The target is a transcriptional regulator from Leptospira.

Target sequence: MEFVKFKALVANKIKEIRLKKKITQEGAAGLKIGVRTYQRIESGETSPNIESIFVIARNLGVHPKEIFDVSLEEKTKTQSNKEK

Starting binder sequence: SKKVEKAEKAIDKTIRLIKRAVRRAKNGGGDDTKEAIEKTKDAIKFYKKLAKKVKKDKSLRNQLKYYIEDLKSILRELKKRQ

Co-folded model of the target and the binder:
């Protein structure tokens, strides 16, 4: 799996969690992250650093591991081809 | 629920207010810093009161707890600029 794909999956997971909990982008960014910076993270344009992940996870009320709970199906599809 | 939705709107409004006040304090003089300090103190009071009203909602209560911690950190930084 390419990193750019993984980054997009994580960004989408953050968005999914936020929308399910009905939290706004302002609330997810909170007081420590600029809303424009948060928007770039949520769109997959910018990689969040560890501090940003910590802040976002707290603001969304989830364990940071949930942000990384993304499907690796492209890796799984590649391993399925090993039966060739 | 409607109670949680109203709380989230109030939270968002307060976040925007504090971010604007802090930005003005960074760009302005001592009067802007004093105003940001007072608004941050008011926001802490407001979030503490809100947390009591929504204490049955663990997730929202925890969010408010962390926002209060962040506001206290902001308040310390603003006071250093006086």

Every structure and binding outcome described here is a computational prediction, with no experimental measurement behind it.

## Trial 1: Position 63

When tyrosine is introduced in place of the binder's Gln63, predicted binding is greatly weakened. The glutamine, on the binder's third helix, only grazes the target's Ile23 and Asn59. The variant cannot be placed reliably on the target, so its contacts are unknown, but a broad, rigid ring may fit this site poorly. The starting design remains the running best.

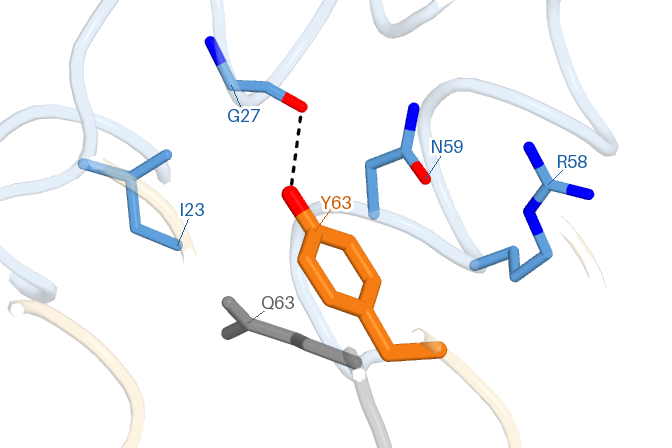
Tyrosine in place of Gln63 near the target's Ile23, Gly27, Arg58 and Asn59, with the old side chain gray, the new one orange and target residues blue. The close-ups each come from a single predicted structure, whose polar contacts are dashed; some don't hold up in repeat predictions, and the text doesn't count them.

## Trial 2: Position 70

Versus the running best, the variant with tyrosine in place of Asp70 is probably a far weaker binder. The aspartate, also on the third helix, rests against the target's Leu31 and Lys32 and forms a salt bridge with its Arg58. Tyrosine removes the charge and adds much bulk. With no dependable model of the complex, the two effects cannot be separated. The mutation is dropped.

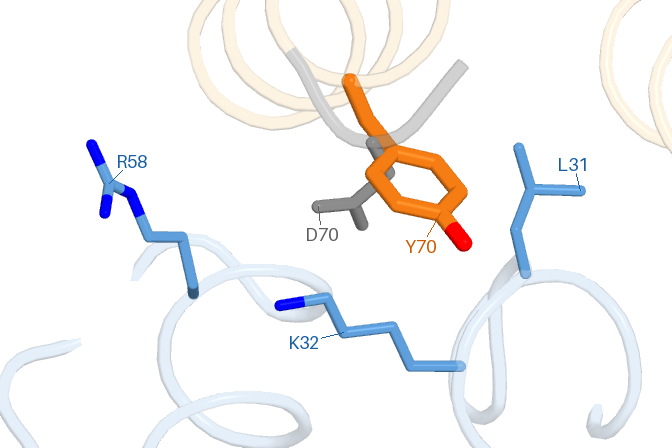
Tyrosine in place of Asp70, with the target's Leu31, Lys32 and Arg58.

## Trial 3: Position 66

With aspartate in place of Tyr66, the predicted bond with the target is weaker than in the running best. Both side chains touch the target's Arg58, but the aspartate forms no salt bridge with it, and the binder's Glu69 loses the one it had. An aromatic face probably suits this arginine better than another nearby acid does. Tyr66 stays.

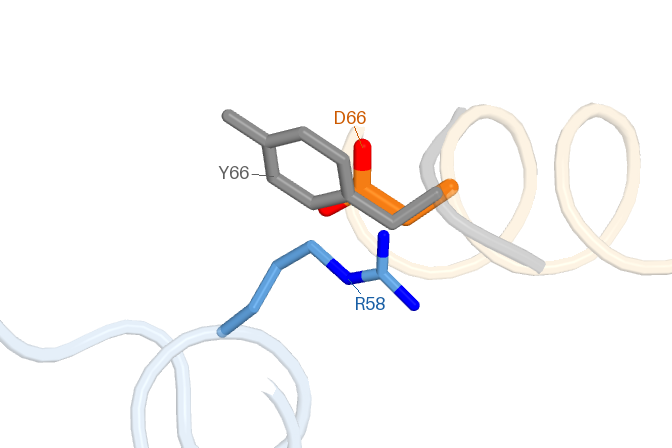
Aspartate in place of Tyr66, with the target's Arg58.

## Trial 4: Positions 34, 63, 65 and 73

For arginine in place of both Lys34 and Gln63, leucine in place of Lys65 and glutamate in place of Ser73, the model expects binding to rise. Arg63 lies against the target's Ile23 and Asn59, which glutamine only brushed, and hydrogen-bonds to the Asn59 backbone. Glu73 forms a salt bridge with the target's Lys32, which serine scarcely reached. Binder positions 34 and 65 make no lasting target contact before or after.

The longer side chains at 63 and 73 offer a plausible explanation, though no single mutation can be credited. All four enter the running best.

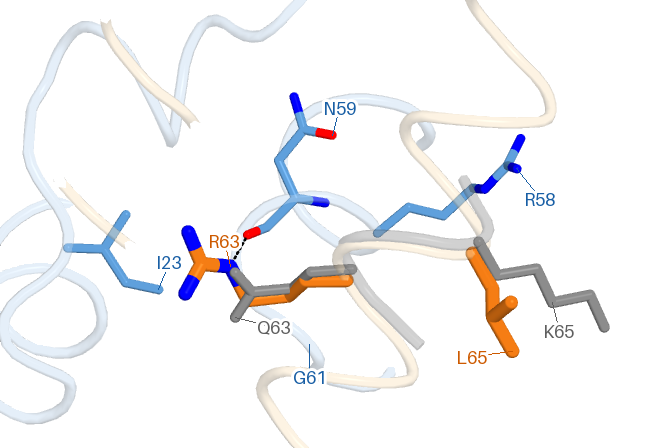
Arginine in place of Gln63 and leucine in place of Lys65, with the target's Ile23, Arg58, Asn59 and Gly61.

## Trial 5: Positions 15, 59, 70 and 74

Think of leucine in place of Ile15, alanine in place of Ser59, lysine in place of Asp70 and tyrosine in place of Ile74 as a large predicted downgrade to binding. The binder's Ile15, Asp70 and Ile74 all meet the target's Leu31, while Ser59 skims its Lys21. No trustworthy bound arrangement emerges for the variant. Lysine near the target's Lys32 and Arg58 could be repelled, and tyrosine could crowd Leu31, but the cause is unresolved. The set is discarded.

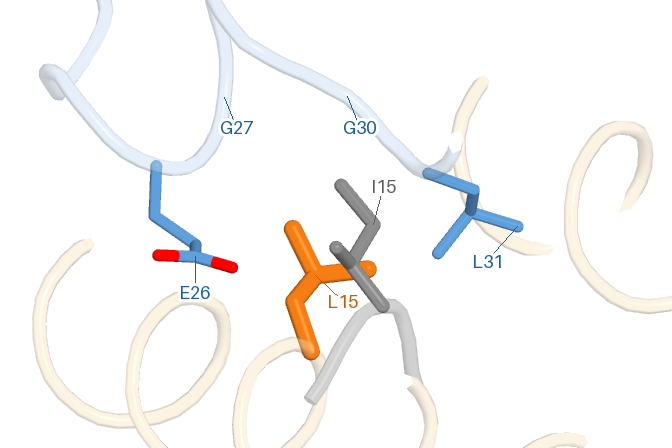
Leucine in place of Ile15, with the target's Glu26, Gly27, Gly30 and Leu31.

## Trial 6: Positions 63, 66, 70 and 73

Introducing lysine in place of Arg63, leucine in place of Tyr66, glutamate in place of Asp70 and glutamine in place of Glu73 sharply decreases predicted affinity. Lys63 keeps its hold on the target's Asn59 but loses Ile23, and Gln73 gives up the salt bridge to Lys32. Leu66 still touches Arg58, while Glu70 pairs with that arginine but leaves Leu31. The binder's Tyr67 also gains a hydrogen bond to Asn59. The new polar contacts apparently do not repay the losses, and none of the four is kept.

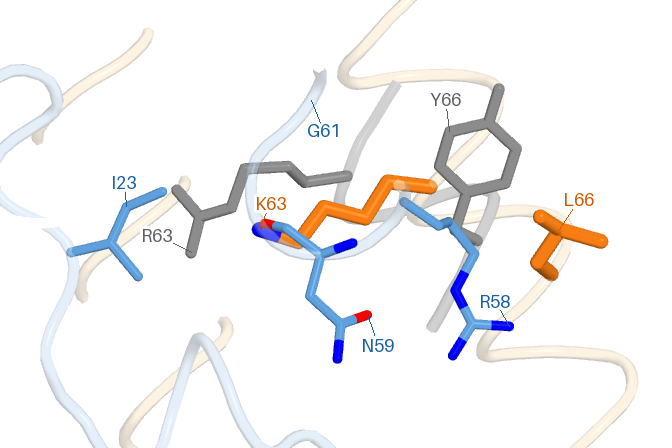
Lysine in place of Arg63 and leucine in place of Tyr66, with the target's Ile23, Arg58, Asn59 and Gly61.

## Trial 7: Position 66

When phenylalanine is introduced in place of Tyr66, predicted binding is essentially unchanged. The ring still lies against the target's Arg58, and elsewhere the binder's Arg16 gains a salt bridge to Glu26. Together with the aspartate result, this suggests that the ring matters and its hydroxyl is dispensable. The running best keeps tyrosine.

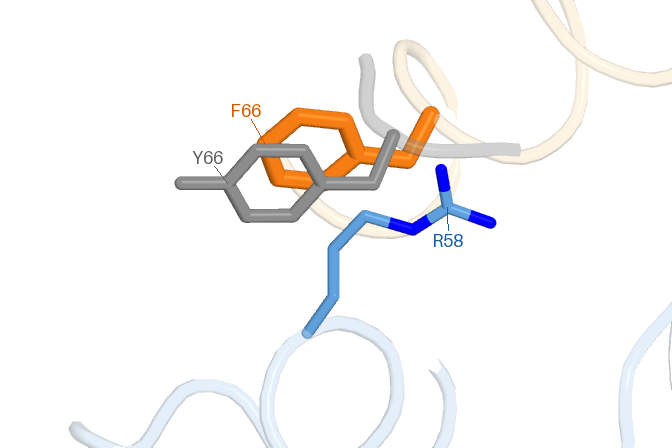
Phenylalanine in place of Tyr66, with the target's Arg58.

## Trial 8: Positions 15, 18, 66 and 70

Versus the running best, the variant with threonine in place of Ile15, arginine in place of Ile18, glutamine in place of Tyr66 and tyrosine in place of Asp70 probably binds far more weakly. Both isoleucines, on the first helix, help enclose the target's Leu31, and polar replacements would be expected to shelter it poorly. The ring beside Arg58 also goes, and Tyr70 was already unfavorable alone. The model finds no convincing complex, and the set is rejected.

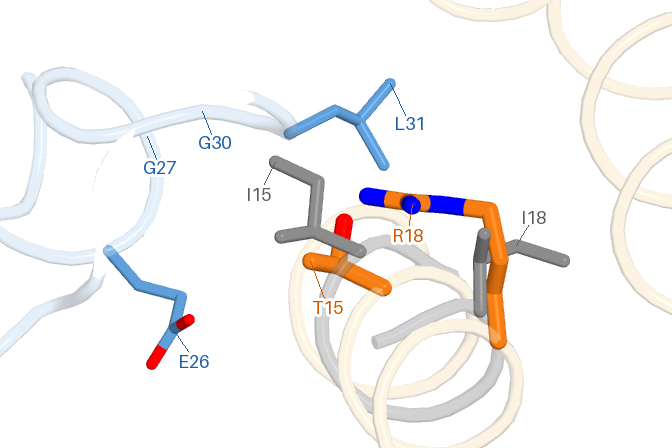
Threonine in place of Ile15 and arginine in place of Ile18, laid onto the earlier design's pose, with the target's Glu26, Gly27, Gly30 and Leu31.

## Trial 9: Positions 15, 18, 67 and 71

With asparagine in place of Ile15, arginine in place of Ile18, leucine in place of Tyr67 and glutamine in place of Leu71, the predicted bond is far weaker than in the running best. The nonpolar side chains at 15, 18 and 71, which surround the target's Leu31, all turn polar. Leucine also cannot supply Tyr67's hydrogen bond to the backbone of the target's Gly27. The variant's placement is uncertain, but dismantling the hydrophobic pocket is a likely cause. Nothing is carried forward.

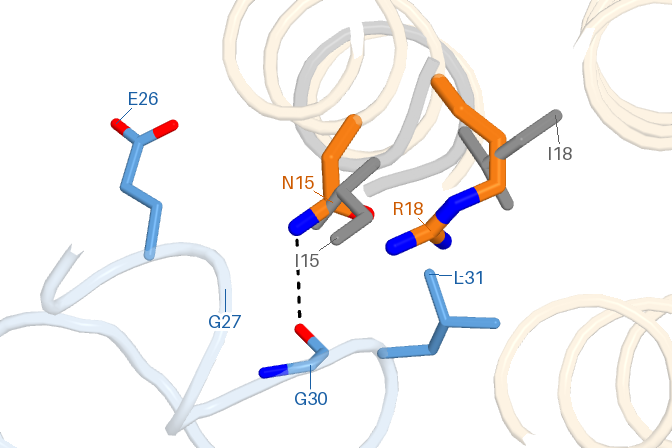
Asparagine in place of Ile15 and arginine in place of Ile18, with the target's Glu26, Gly27, Gly30 and Leu31.

## Trial 10: Position 48

For arginine in place of Lys48, the model expects binding to hold. Neither side chain engages the target from this position on the second helix, and the charge is preserved. A hydrogen bond appears between the binder's Ser59 and the target's Lys21, without evident benefit. Lys48 is retained.

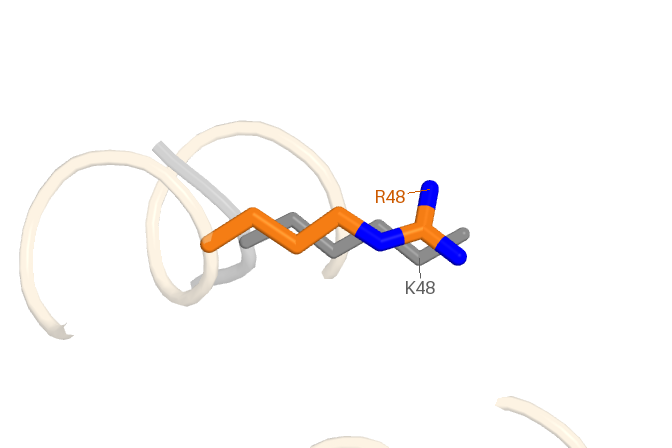
Arginine in place of Lys48, with no target residue close enough to be drawn.

## Trial 11: Position 70

Think of proline in place of Asp70 as a severe predicted downgrade. Proline still touches the target's Leu31 but loses Lys32, and the binder's Arg63 no longer nestles against Asn59. Proline lacks the backbone amide hydrogen that a helix needs, so it may distort the third helix and disturb contacts some distance away. The mutation is dropped.

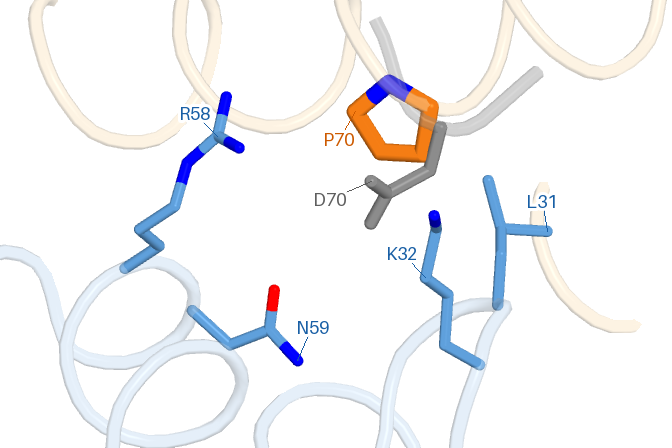
Proline in place of Asp70, with the target's Leu31, Lys32, Arg58 and Asn59.

## Trial 12: Position 63

Introducing lysine in place of Arg63 greatly decreases predicted affinity. The positive charge and the hydrogen bond to the target's Asn59 backbone survive, but the close fit against Ile23 and Asn59 is lost. A new contact between the binder's Tyr67 and the target's Gly30 does not compensate. Arginine's flat guanidinium group probably provides a surface that lysine cannot, and this mutation alone might explain trial 6. Arg63 stays.

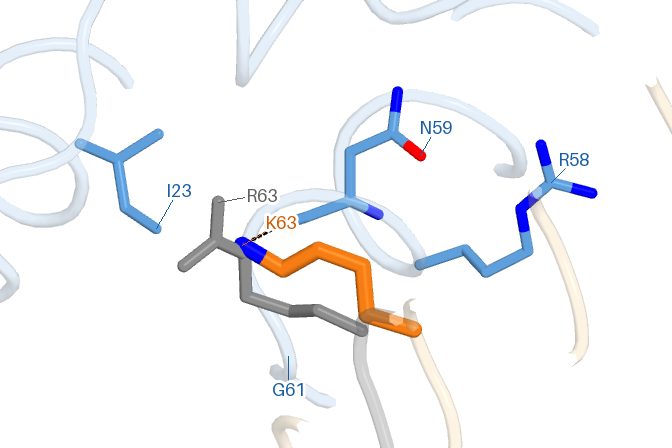
Lysine in place of Arg63, with the target's Ile23, Arg58, Asn59 and Gly61.

## Trial 13: Positions 12, 59, 63 and 66

When histidine is introduced in place of Asp12, glutamate in place of Ser59, leucine in place of Arg63 and aspartate in place of Tyr66, predicted binding is greatly weakened. His12 loses aspartate's hydrogen bond to the target's Thr24, and Glu59 finds no lasting partner. Leu63 gives up Ile23 and the backbone hydrogen bond, only brushing Asn59. Asp66 still touches Arg58 but was unfavorable alone. Several losses probably add up, and the set is discarded.

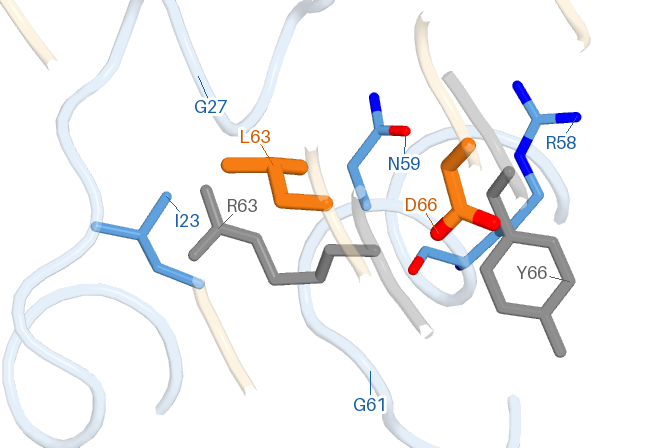
Leucine in place of Arg63 and aspartate in place of Tyr66, with the target's Ile23, Gly27, Arg58, Asn59 and Gly61.

## Trial 14: Position 67

Versus the running best, the variant with isoleucine in place of Tyr67 is probably the weaker binder. Tyrosine hydrogen-bonds to the backbone of the target's Gly27 and leans on Asn59, whereas isoleucine only grazes Leu31. Gains elsewhere, including salt bridges from the binder's Arg16 to Glu26 and Asp70 to Lys32, fall short. The site seems to reward tyrosine's reach and polar tip, and Tyr67 is kept.

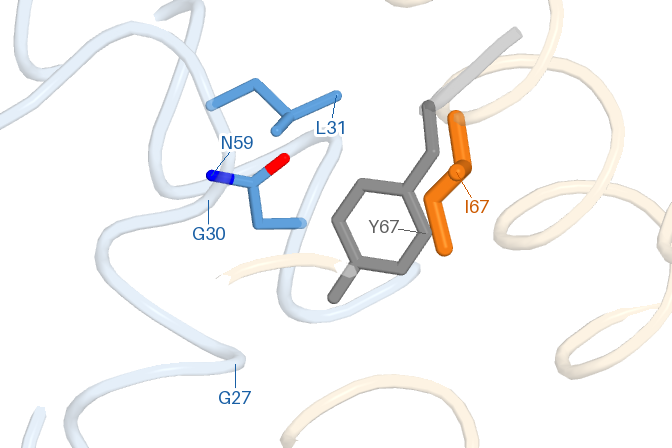
Isoleucine in place of Tyr67, with the target's Gly27, Gly30, Leu31 and Asn59.

## Trial 15: Position 15

With leucine in place of Ile15, the predicted bond with the target is stronger than in the running best. Both isomers contact the target's Glu26, Gly30 and Leu31. The binder's Tyr67 settles against Gly27, while Arg63 loses its backbone hydrogen bond, so the contacts do not clearly explain the gain. Leucine's shape or greater helix propensity may help, and the loss in trial 5 probably came from its companions. Leu15 joins the running best.

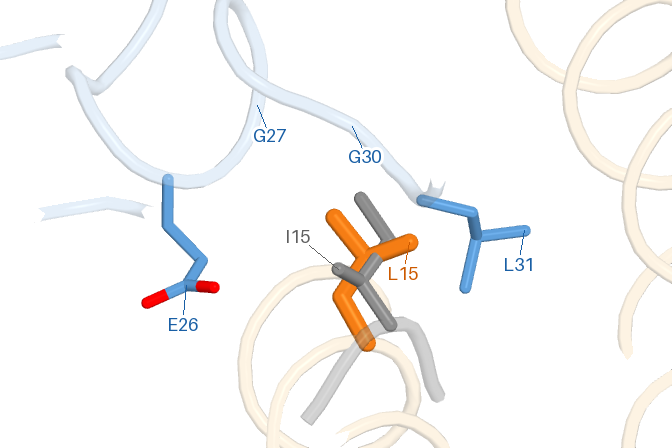
Leucine in place of Ile15, with the target's Glu26, Gly27, Gly30 and Leu31.

## Trial 16: Position 70

For asparagine in place of Asp70, the model expects binding to rise. Asparagine keeps the contacts with the target's Leu31 and Lys32 but gives up the salt bridge that aspartate can make to Arg58. Elsewhere, the binder's Glu8 meets Ile23, Arg16 pairs with Glu26 and Ser59 hydrogen-bonds to Lys21, while Leu15 loses Gly30.

A neutral amide may be cheaper to bury beside Leu31 than a carboxylate. Since the charge proves dispensable, the earlier tyrosine and proline results more likely reflect bulk and backbone geometry. Asn70 enters the running best.

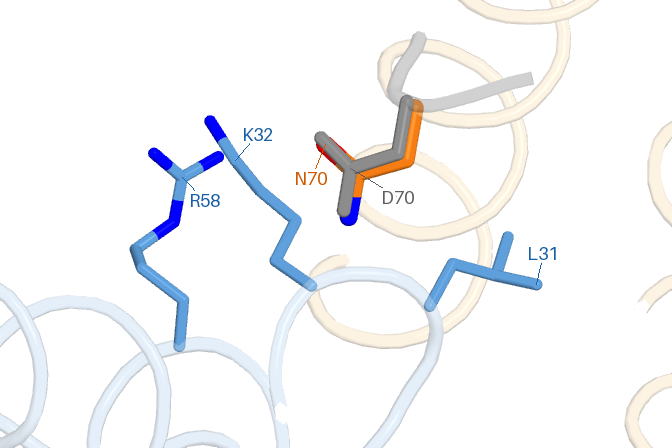
Asparagine in place of Asp70, with the target's Leu31, Lys32 and Arg58.

## Trial 17: Position 63

Think of leucine in place of Arg63 as a predicted downgrade. In the running best, the arginine touches the target's Ile23, Asn59, Leu60 and Gly61 and again hydrogen-bonds to the Asn59 backbone. The variant docks differently, with Leu63 against the target's Ile50, Pro64, Lys65 and Phe68. The shift suggests that arginine helps fix the binder's position, and that the alternative, largely nonpolar patch is a poorer substitute. The mutation is dropped.

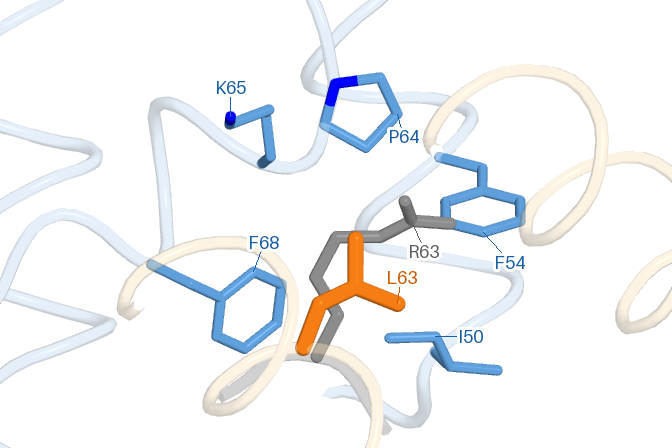
Leucine in place of Arg63, the old binder laid onto the new pose, with the target's Ile50, Phe54, Pro64, Lys65 and Phe68.

## Trial 18: Position 63

Introducing tyrosine in place of Arg63 sharply decreases predicted affinity. As in trial 1, no credible complex is obtained. A rigid ring probably cannot follow arginine's path between the target's Ile23 and the helix end at Asn59. Arg63 is retained.

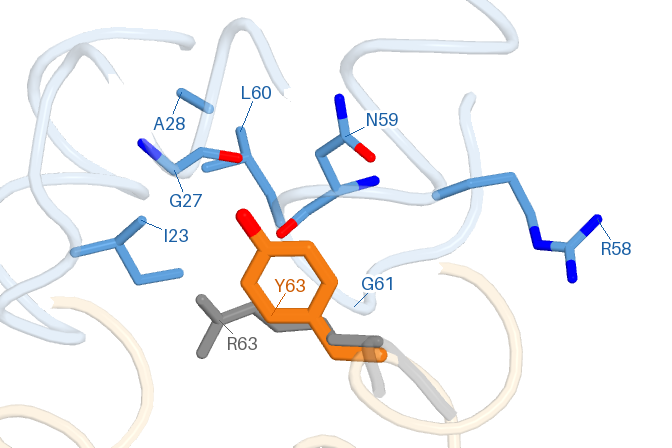
Tyrosine in place of Arg63, laid onto the earlier design's pose, with the target's Ile23, Gly27, Ala28, Arg58, Asn59, Leu60 and Gly61.

## What the target asks of a binder

The best design overall comes from trial 16 and carries Leu15, Arg34, Arg63, Leu65, Asn70 and Glu73. It is predicted to bind far better than the starting design, through a confidently modelled interface.

Final binder sequence: SKKVEKAEKAIDKTLRLIKRAVRRAKNGGGDDTREAIEKTKDAIKFYKKLAKKVKKDKSLRNRLLYYIENLKEILRELKKRQ

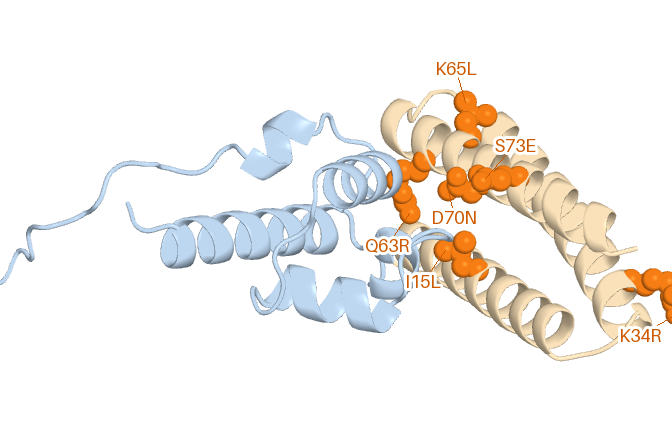
The whole final complex, with the target pale blue, the binder pale orange and side chains that differ from the start as orange spheres.

The predictions favor a nonpolar pocket for the target's Leu31, built from the binder's Leu15, Ile18, Leu71 and Ile74, with a compact, neutral Asn70 at its edge. They favor arginine at binder position 63, fitted against the target's Ile23 and Asn59, over lysine, leucine or tyrosine. Position 66 suits an aromatic ring beside the target's Arg58, and position 67 a tyrosine that reaches the Gly27 backbone.

Polar contacts complete the modelled interface, though their individual worth is untested: the binder's Asp12 with Thr24, Arg16 and Lys19 with Glu26, Ser59 with Lys21, and Glu69 with Arg58. Glu73's salt bridge is absent from the final model.

The predictions disfavor tyrosine or proline at 70, aspartate at 66, isoleucine at 67, and combinations that make the Leu31 pocket polar. Throughout, they reward close fit more consistently than an added salt bridge.